Target, a bacterial enzyme of the 4-oxalocrotonate tautomerase family: MPFVNLKLVKGQTTSEQKKLIIEGITDLIVNIMGRDRNFTVITIDELEKDQWAIGGETFDHLSFEKRIVSFVNIKVSKGTTNPNEMERMMKATKELMISILGTCDETSYFIIDELNPDGWGFDGMSMSERNKG

Starting binder, a nanobody (VHH): DVQLVESGGGLVQAGGSLRLSCAASGFTSDSNMMYWGRQAPGKGREWVSGIMQVVDRTYYASSVKGRFTISRDNAKNTLYLQMNNLKPEDTALYYCATIASVRSPRGRVKLYWGQGTQVTVSS

Computed backbone of the complex, before any changes:
């Protein structure tokens, strides 16, 4: 049941690369975090060069070719992850990105965002209501 | 420290098969992925196929899916690429690659690849 935001800079990745990243992140979530593949949702946002900044600099000044950036935010319910899973996800996702893209900028943040089950859900029902089994 | 040595390339007719091997030695990354790439003359490197070891999953570029099979023998620390139904456009220098950490508080990593093995597919 995780929801994933993936942010990239427009022009740094191809459609083929995005497809491989989606497949890889989905497999990591299923196998490391034990989540349901059919309810693992990934969305990609591609930002313009002037909408991504590192150290106060945008890609008008940063090396567009050398600095391949990404941001991954995985939303899950509070209490459904542990530190071992989180560390394994961060490492494996970085290595996946390097494999597909050739590099992964060291400033590429990865967040596992633990949400209150009352405050999120799918198909019109909160995770709290789904837990009432 | 990390050393990758590819073998098994050669000249083959279209429709033929080859099996590439990549012997890894030294510190292979505790990374979750090893892969094959290729580079045709005058072109950039192209990602071909990878194994994500932590989940034991294989991945393929659309151009080779259904024709190539990647595998690994962990006891021999060897990566394989079985290439079937080869086409002239598969002609390239094929290299294997792995990721290893460079000691750094920032978690720097380095991509290692071998010298490659030439595959030439005649029409």
């Amino acid at each position: 049941m995780p929801f994933v935001n993936l942010k990239l800079v427009k022009g740094q990745t191809t459609s083929e690369q995005k497809k491989l990243i989606i497949e890889g992140i989905t497999d990591l979530i299923v196998n490391i975090m034990g989540r349901d593949r059919n309810f693992t949702v990934i969305t990609i946002d591609e930002l313009e060069k002037d909408q991504w900044a590192i150290g106060g600099e945008t890609f008008d000044h940063l090396s567009f070719e050398k600095r391949i950036v990404s941001f991954v935010n995985i939303k899950v319910s509070k209490g459904t992850t542990n530190p071992n899973e989180m560390e394994r996800m961060m490492k494996a996702t970085k290595e996946l990105m390097i494999s597909i893209l050739g590099t992964c900028d060291e400033t590429s943040y990865f967040i596992i965002d633990e949400l209150n089950p009352d405050g999120w859900g799918f198909d019109g029902m909160s995770m709290s209501e789904r837990n009432k089994g | 420290d990390v050393q990758l040595v590819e073998s098994g390339g050669g000249l083959v007719q279209a429709g033929g098969s080859l099996r590439l091997s990549c012997a890894a030695s030294g510190f292979t990354s505790d990374s979750n992925m090893m892969y094959w790439g290729r580079q045709a003359p005058g072109k950039g490197r192209e990602w071909v196929s990878g194994i994500m070891q932590v989940v034991d999953r294989t991945y393929y570029a659309s151009s080779v899916k259904g024709r190539f099979t990647i595998s690994r023998d962990n006891a021999k620390n060897t990566l394989y690429l079985q290439m079937n139904n080869l086409k002239p456009e598969d002609t390239a220098l094929y290299y294997c690659a792995t990721i290893a950490s460079v000691r750094s508080p920032r978690g720097r990593v380095k991509l290692y690849w071998g010298q490659g093995t030439q595959v030439t597919v005649s029409s």

The site is mostly helical, formed chiefly by target residues from Glu16 to Ile32 and from Lys91 to Ile100, with Arg37, Gly102 and Glu106 in loops. It mixes hydrophobic side chains with charged and polar ones. Numbering runs sequentially along each chain and follows no antibody scheme.

All structures and outcomes here are model predictions, not experimental measurements. Each trial makes one mutation in the current lead, the best binder so far, and is judged against it.

## Trial 1: Val55Ile

What does one extra carbon do in the CDR2 mutation Val55Ile?

Result: Predicted binding is stronger, and this variant becomes the current lead. Valine rests against target Asp27, Leu28 and Asn31. Isoleucine keeps these contacts and also reaches target Ile32. The added hydrophobic contact probably outweighs the packing lost between binder Arg57 and target Asp27.

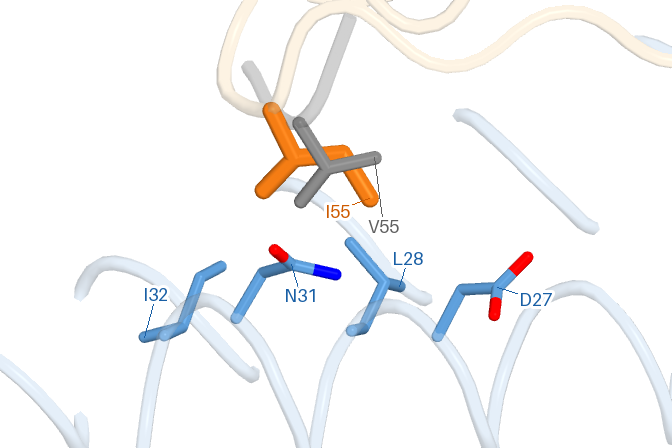
Val55Ile, with the old side chain in gray, the new one in orange, and target Asp27, Leu28, Asn31 and Ile32 in blue. Here and below, any dashes link polar atoms that lie close in one sampled model; some don't hold up in repeat predictions, and the text doesn't count them.

## Trial 2: Leu111Phe

How does CDR3 respond to the aromatic ring of Leu111Phe?

Result: The mutation is predicted to be deleterious. Either side chain contacts target Ile98, so the ring finds no new partner. Elsewhere, binder Met52 trades target Gly24 and Leu28 for Ala92, and binder Tyr59 leaves target Glu23. A new salt bridge from binder Arg108 to target Glu106 apparently cannot compensate.

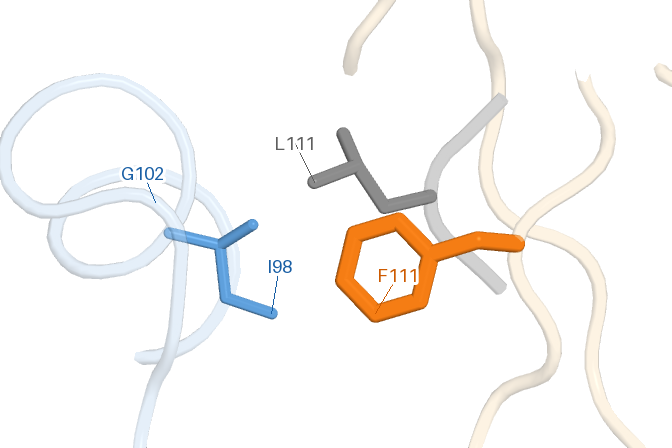
Leu111Phe beside target Ile98 and Gly102.

## Trial 3: Arg57Asn

What follows when Arg57Asn removes a positive charge from CDR2?

Result: The variant comes out behind in the prediction. Arginine forms a salt bridge with target Asp27, although it lies near the like charge of target Arg37. Asparagine avoids that repulsion but offers Asp27 only a hydrogen bond. The original bridge seems worth more, even though binder Arg108 gains one to target Glu106.

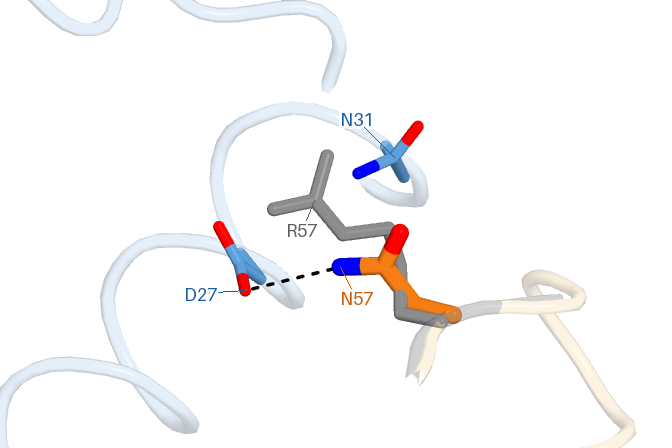
Arg57Asn with target Asp27 and Asn31.

## Trial 4: Ile55Leu

Ile55Leu moves a side-chain branch in CDR2. Does shape matter when size is constant?

Result: Predicted binding is much weaker. Leucine retains target Leu28 and Asn31 but loses Asp27 and Ile32. Binder Met52 shifts from target Gly24 to Ala92, binder Tyr59 loses target Glu23, and binder Ser62 loses its backbone hydrogen bond to target Glu16. Branching next to the backbone, shared by valine and isoleucine, may help seat this loop.

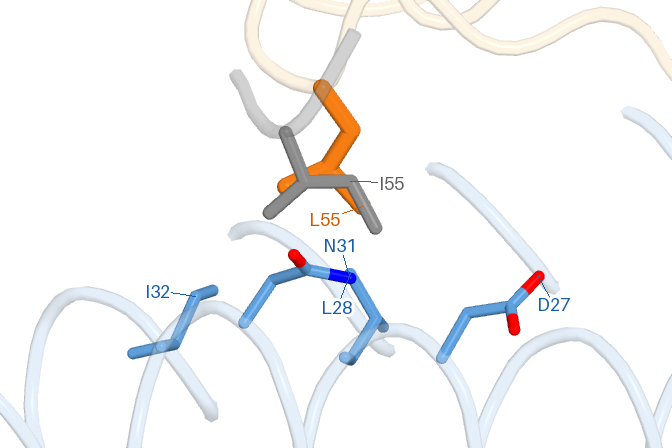
Ile55Leu among target Asp27, Leu28, Asn31 and Ile32.

## Trial 5: Val109Leu

What is the effect of lengthening a CDR3 side chain with Val109Leu?

Result: The change is predicted to be advantageous and is carried forward. Valine only grazes target Lys94, whereas leucine lies against both Lys94 and Ile98. Its longer reach plausibly covers more nonpolar surface, which lysine's hydrocarbon stem can also supply. The gain comes despite a lost hydrogen bond from binder Trp47 to the backbone of target Ser99.

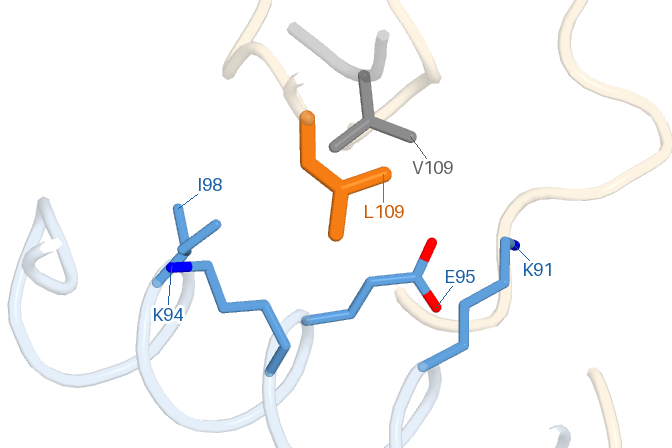
Val109Leu with target Lys91, Lys94, Glu95 and Ile98.

## Trial 6: Asn32Ser

How does a smaller polar residue fare in CDR1, with Asn32Ser?

Result: The mutation is predicted to be neutral, and the current lead stands. Asparagine packs against target Glu95 and makes both side-chain and backbone hydrogen bonds with it. Serine keeps only a hydrogen bond to that glutamate, which may be enough.

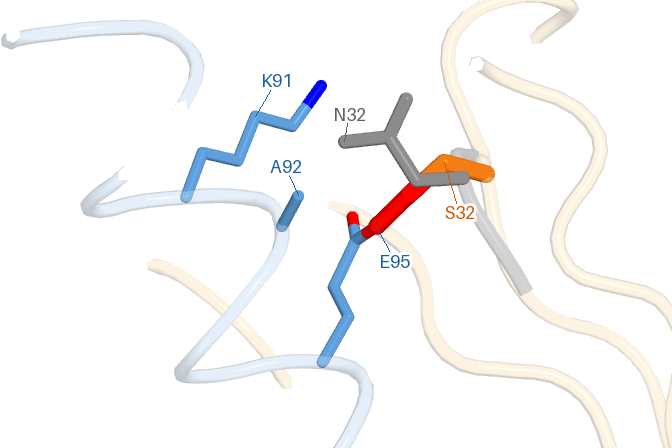
Asn32Ser near target Lys91, Ala92 and Glu95.

## Trial 7: Leu109Asn

What happens when Leu109Asn puts an amide of similar size into CDR3?

Result: The variant is inferior by the score. Asparagine still touches target Ile98 but gives up Lys94. Taken with valine's showing, this suggests that the position needs both reach and hydrophobic character.

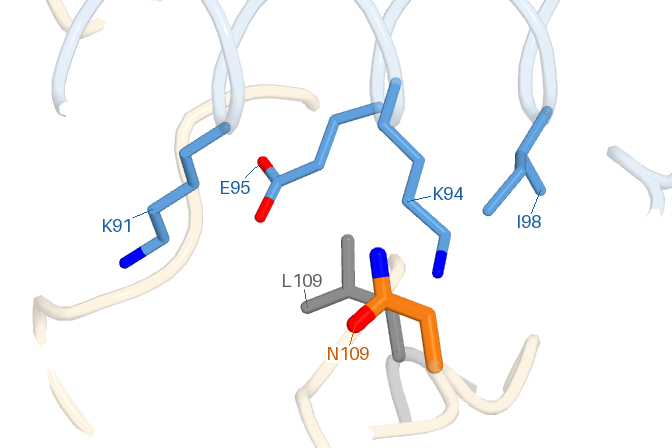
Leu109Asn alongside target Lys91, Lys94, Glu95 and Ile98.

## Trial 8: Met52Trp

Met52Trp exchanges a flexible CDR2 side chain for a large double ring. How does it compare?

Result: The exchange is predicted to be severely damaging. Methionine sits against target Gly24 and Leu28. Tryptophan keeps Leu28, loses Gly24 and meets target Ala92 and Leu96, while binder Leu109 picks up target Lys91. New contacts need not mean a better fit: the rigid ring may be too bulky for a space that methionine can adapt to.

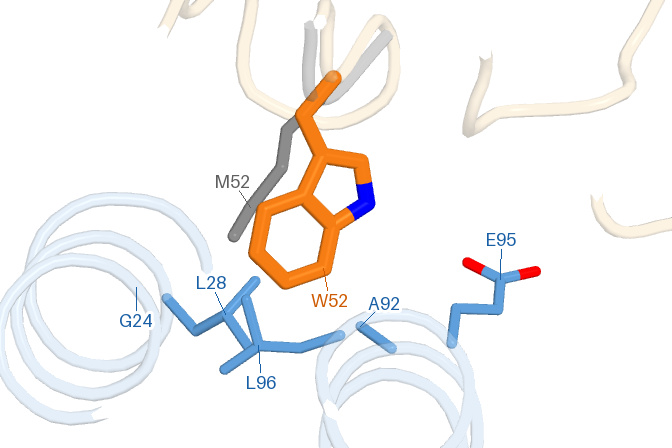
Met52Trp amid target Gly24, Leu28, Ala92, Glu95 and Leu96.

## Trial 9: Arg57His

What does an imidazole ring do in CDR2, through Arg57His?

Result: Predicted binding is weaker. Histidine packs against target Asp27 and hydrogen-bonds to it, and binder Met33 gains target Leu96, but the salt bridge is gone. Histidine is mostly uncharged at neutral pH, so this and the asparagine variant both suggest that Asp27 prefers a long, positive partner.

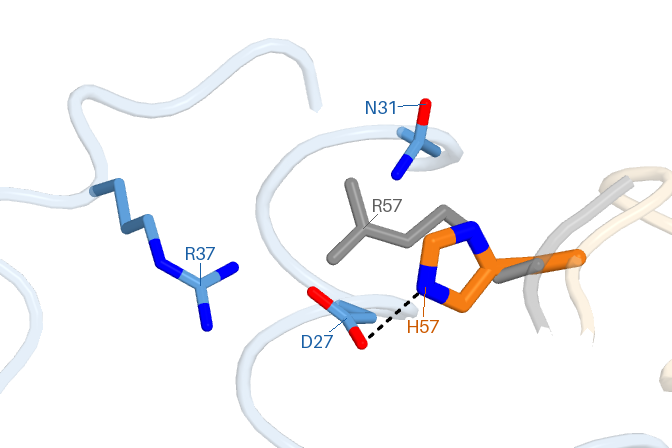
Arg57His with target Asp27, Asn31 and Arg37.

## Trial 10: Thr28Ile

Does making CDR1 more hydrophobic with Thr28Ile alter the prediction?

Result: Predicted binding is about the same, so threonine stays. Neither residue makes lasting contact with the target, which probably leaves the added nonpolar surface nothing to cover.

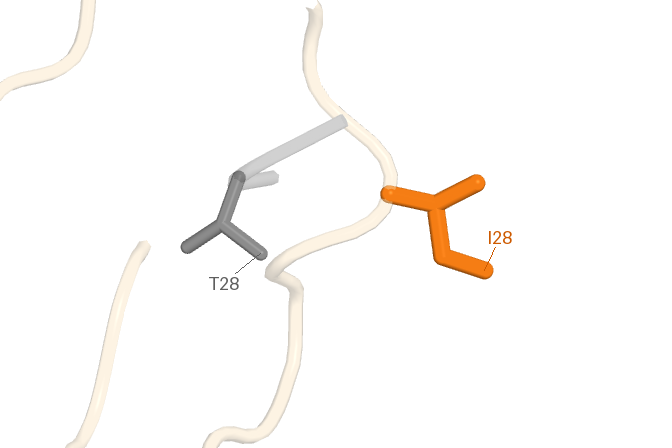
Thr28Ile, with the old binder overlaid on the new pose and no target residue near enough to draw.

## Trial 11: Ser31Arg

What comes of adding a long, positive side chain to CDR1 with Ser31Arg?

Result: This variant comes out behind in the prediction. Serine brushes target Lys91 and Glu95, while arginine merely skims Glu95 and forms no salt bridge. Binder Met33 even gains packing against target Glu95 and Leu96, so the contacts do not readily explain the decline.

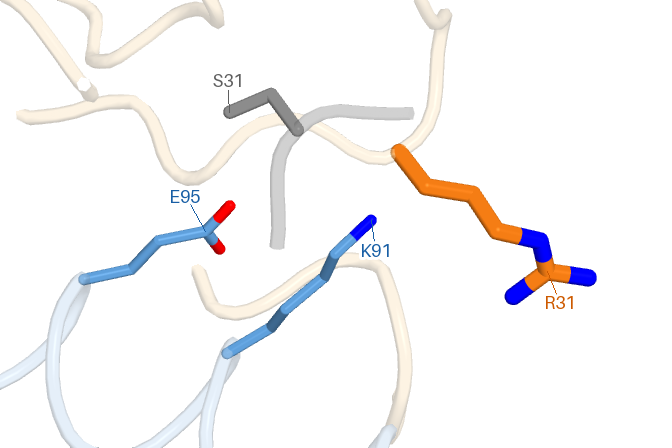
Ser31Arg near target Lys91 and Glu95.

## Trial 12: Tyr35His

How does the smaller ring of Tyr35His perform in CDR1?

Result: Predicted binding is much stronger, making this the current lead. Tyrosine simply rests on target Ser99, whereas histidine also hydrogen-bonds to it. Binder Trp47 regains its bond to the Ser99 backbone and contacts target Ile100, and binder Met33 reaches target Leu96. The compact ring likely supplies a well-placed polar partner while letting its neighbors settle closer.

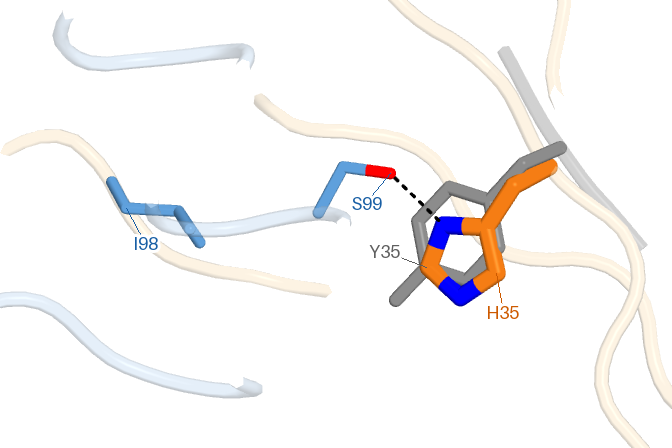
Tyr35His beside target Ile98 and Ser99.

## Trial 13: Arg106Asn

What does removing a CDR3 charge with Arg106Asn do?

Result: The mutation is predicted to be tolerated, without a gain, and is not kept. Arginine's salt bridge to target Glu106 disappears, and asparagine finds no stable partner. That bridge appears to contribute little, perhaps because water competes for both charges.

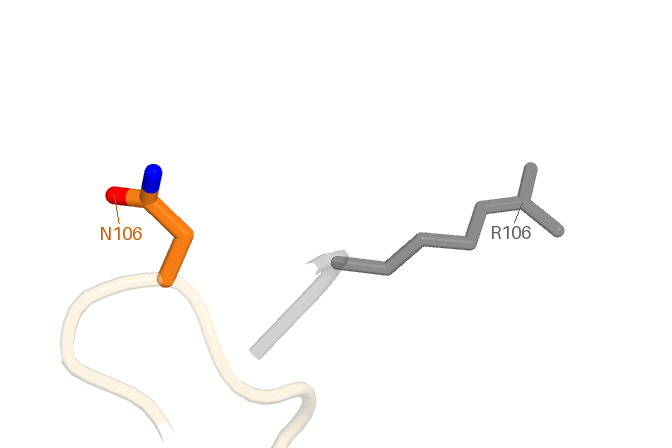
Arg106Asn, with the old binder superimposed on the new pose and no target residue within drawing range.

## Trial 14: Leu111Ile

Does the position of the branch matter in the CDR3 mutation Leu111Ile?

Result: The two designs come out about level in the prediction, and leucine remains. Isoleucine holds target Ile98 but loses Gly102. Binder Met33 parts from target Leu96, and binder Arg106 from target Glu106, at little apparent cost. Given phenylalanine's result, a medium aliphatic side chain against Ile98 may be what counts.

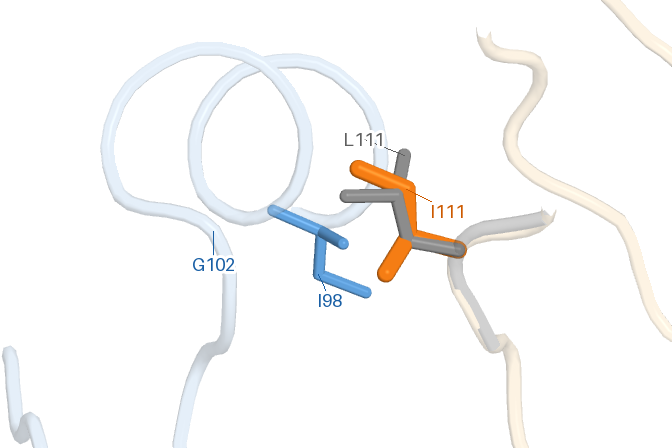
Leu111Ile next to target Ile98 and Gly102.

## Trial 15: Asn32Arg

How does Asn32Arg, replacing a CDR1 amide with a positive charge, compare?

Result: Its predicted effect is neutral, leaving the current lead unchanged. Asparagine contacts target Ala92 and Glu95 and hydrogen-bonds to the latter. Arginine forms a salt bridge with Glu95 but approaches the positive target Lys91, which also loses its backbone hydrogen bond with binder Asp30. Gain and cost plausibly cancel.

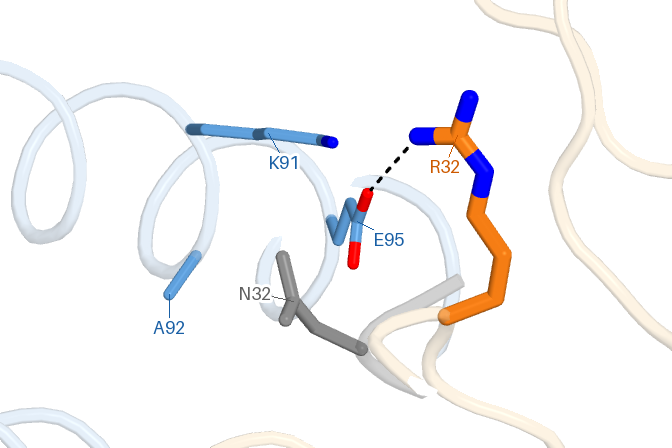
Asn32Arg with target Lys91, Ala92 and Glu95.

## What the predictions favor

The best design overall carries Tyr35His, Val55Ile and Val109Leu: DVQLVESGGGLVQAGGSLRLSCAASGFTSDSNMMHWGRQAPGKGREWVSGIMQVIDRTYYASSVKGRFTISRDNAKNTLYLQMNNLKPEDTALYYCATIASVRSPRGRLKLYWGQGTQVTVSS

Its predicted binding is much stronger than that of the starting binder, and its interface is modelled with confidence.

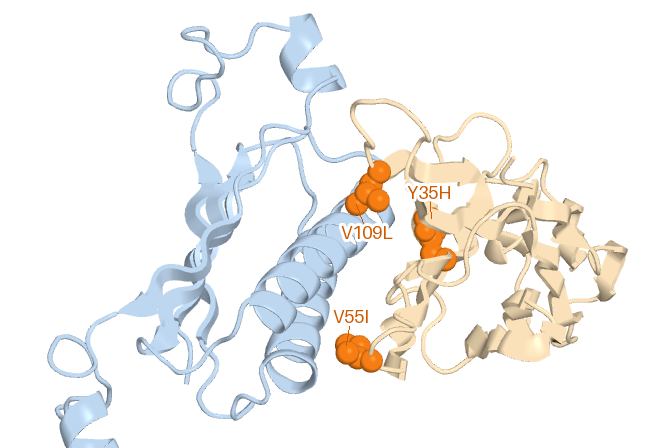
The final complex, with the target in pale blue, the binder in pale orange and the side chains that differ from the start as orange spheres.

Against target Gly24 to Ile32, the predictions favor a flexible hydrophobic residue at binder position 52, a beta-branched one at 55, preferably isoleucine, and arginine at 57 to pair with target Asp27. Against target Lys94 to Ser99, they favor a compact hydrogen-bonding ring at binder position 35, leucine at 109 and a medium aliphatic residue at 111. Individual contacts can shift: in the final model, binder Ile55 no longer packs against target Ile32, nor binder Leu109 against target Ile98.

Binder Asp30, Met33, Trp47, Tyr59, Ser62, Ile99 and Arg108 also line the interface, but their preferences are untested. Binder positions 28, 32 and 106 accept the substitutions tried.

The predictions argue most strongly against tryptophan at binder position 52 and leucine at 55. They also disfavor tyrosine at 35 relative to histidine, along with asparagine or histidine at 57, asparagine at 109, phenylalanine at 111 and arginine at 31.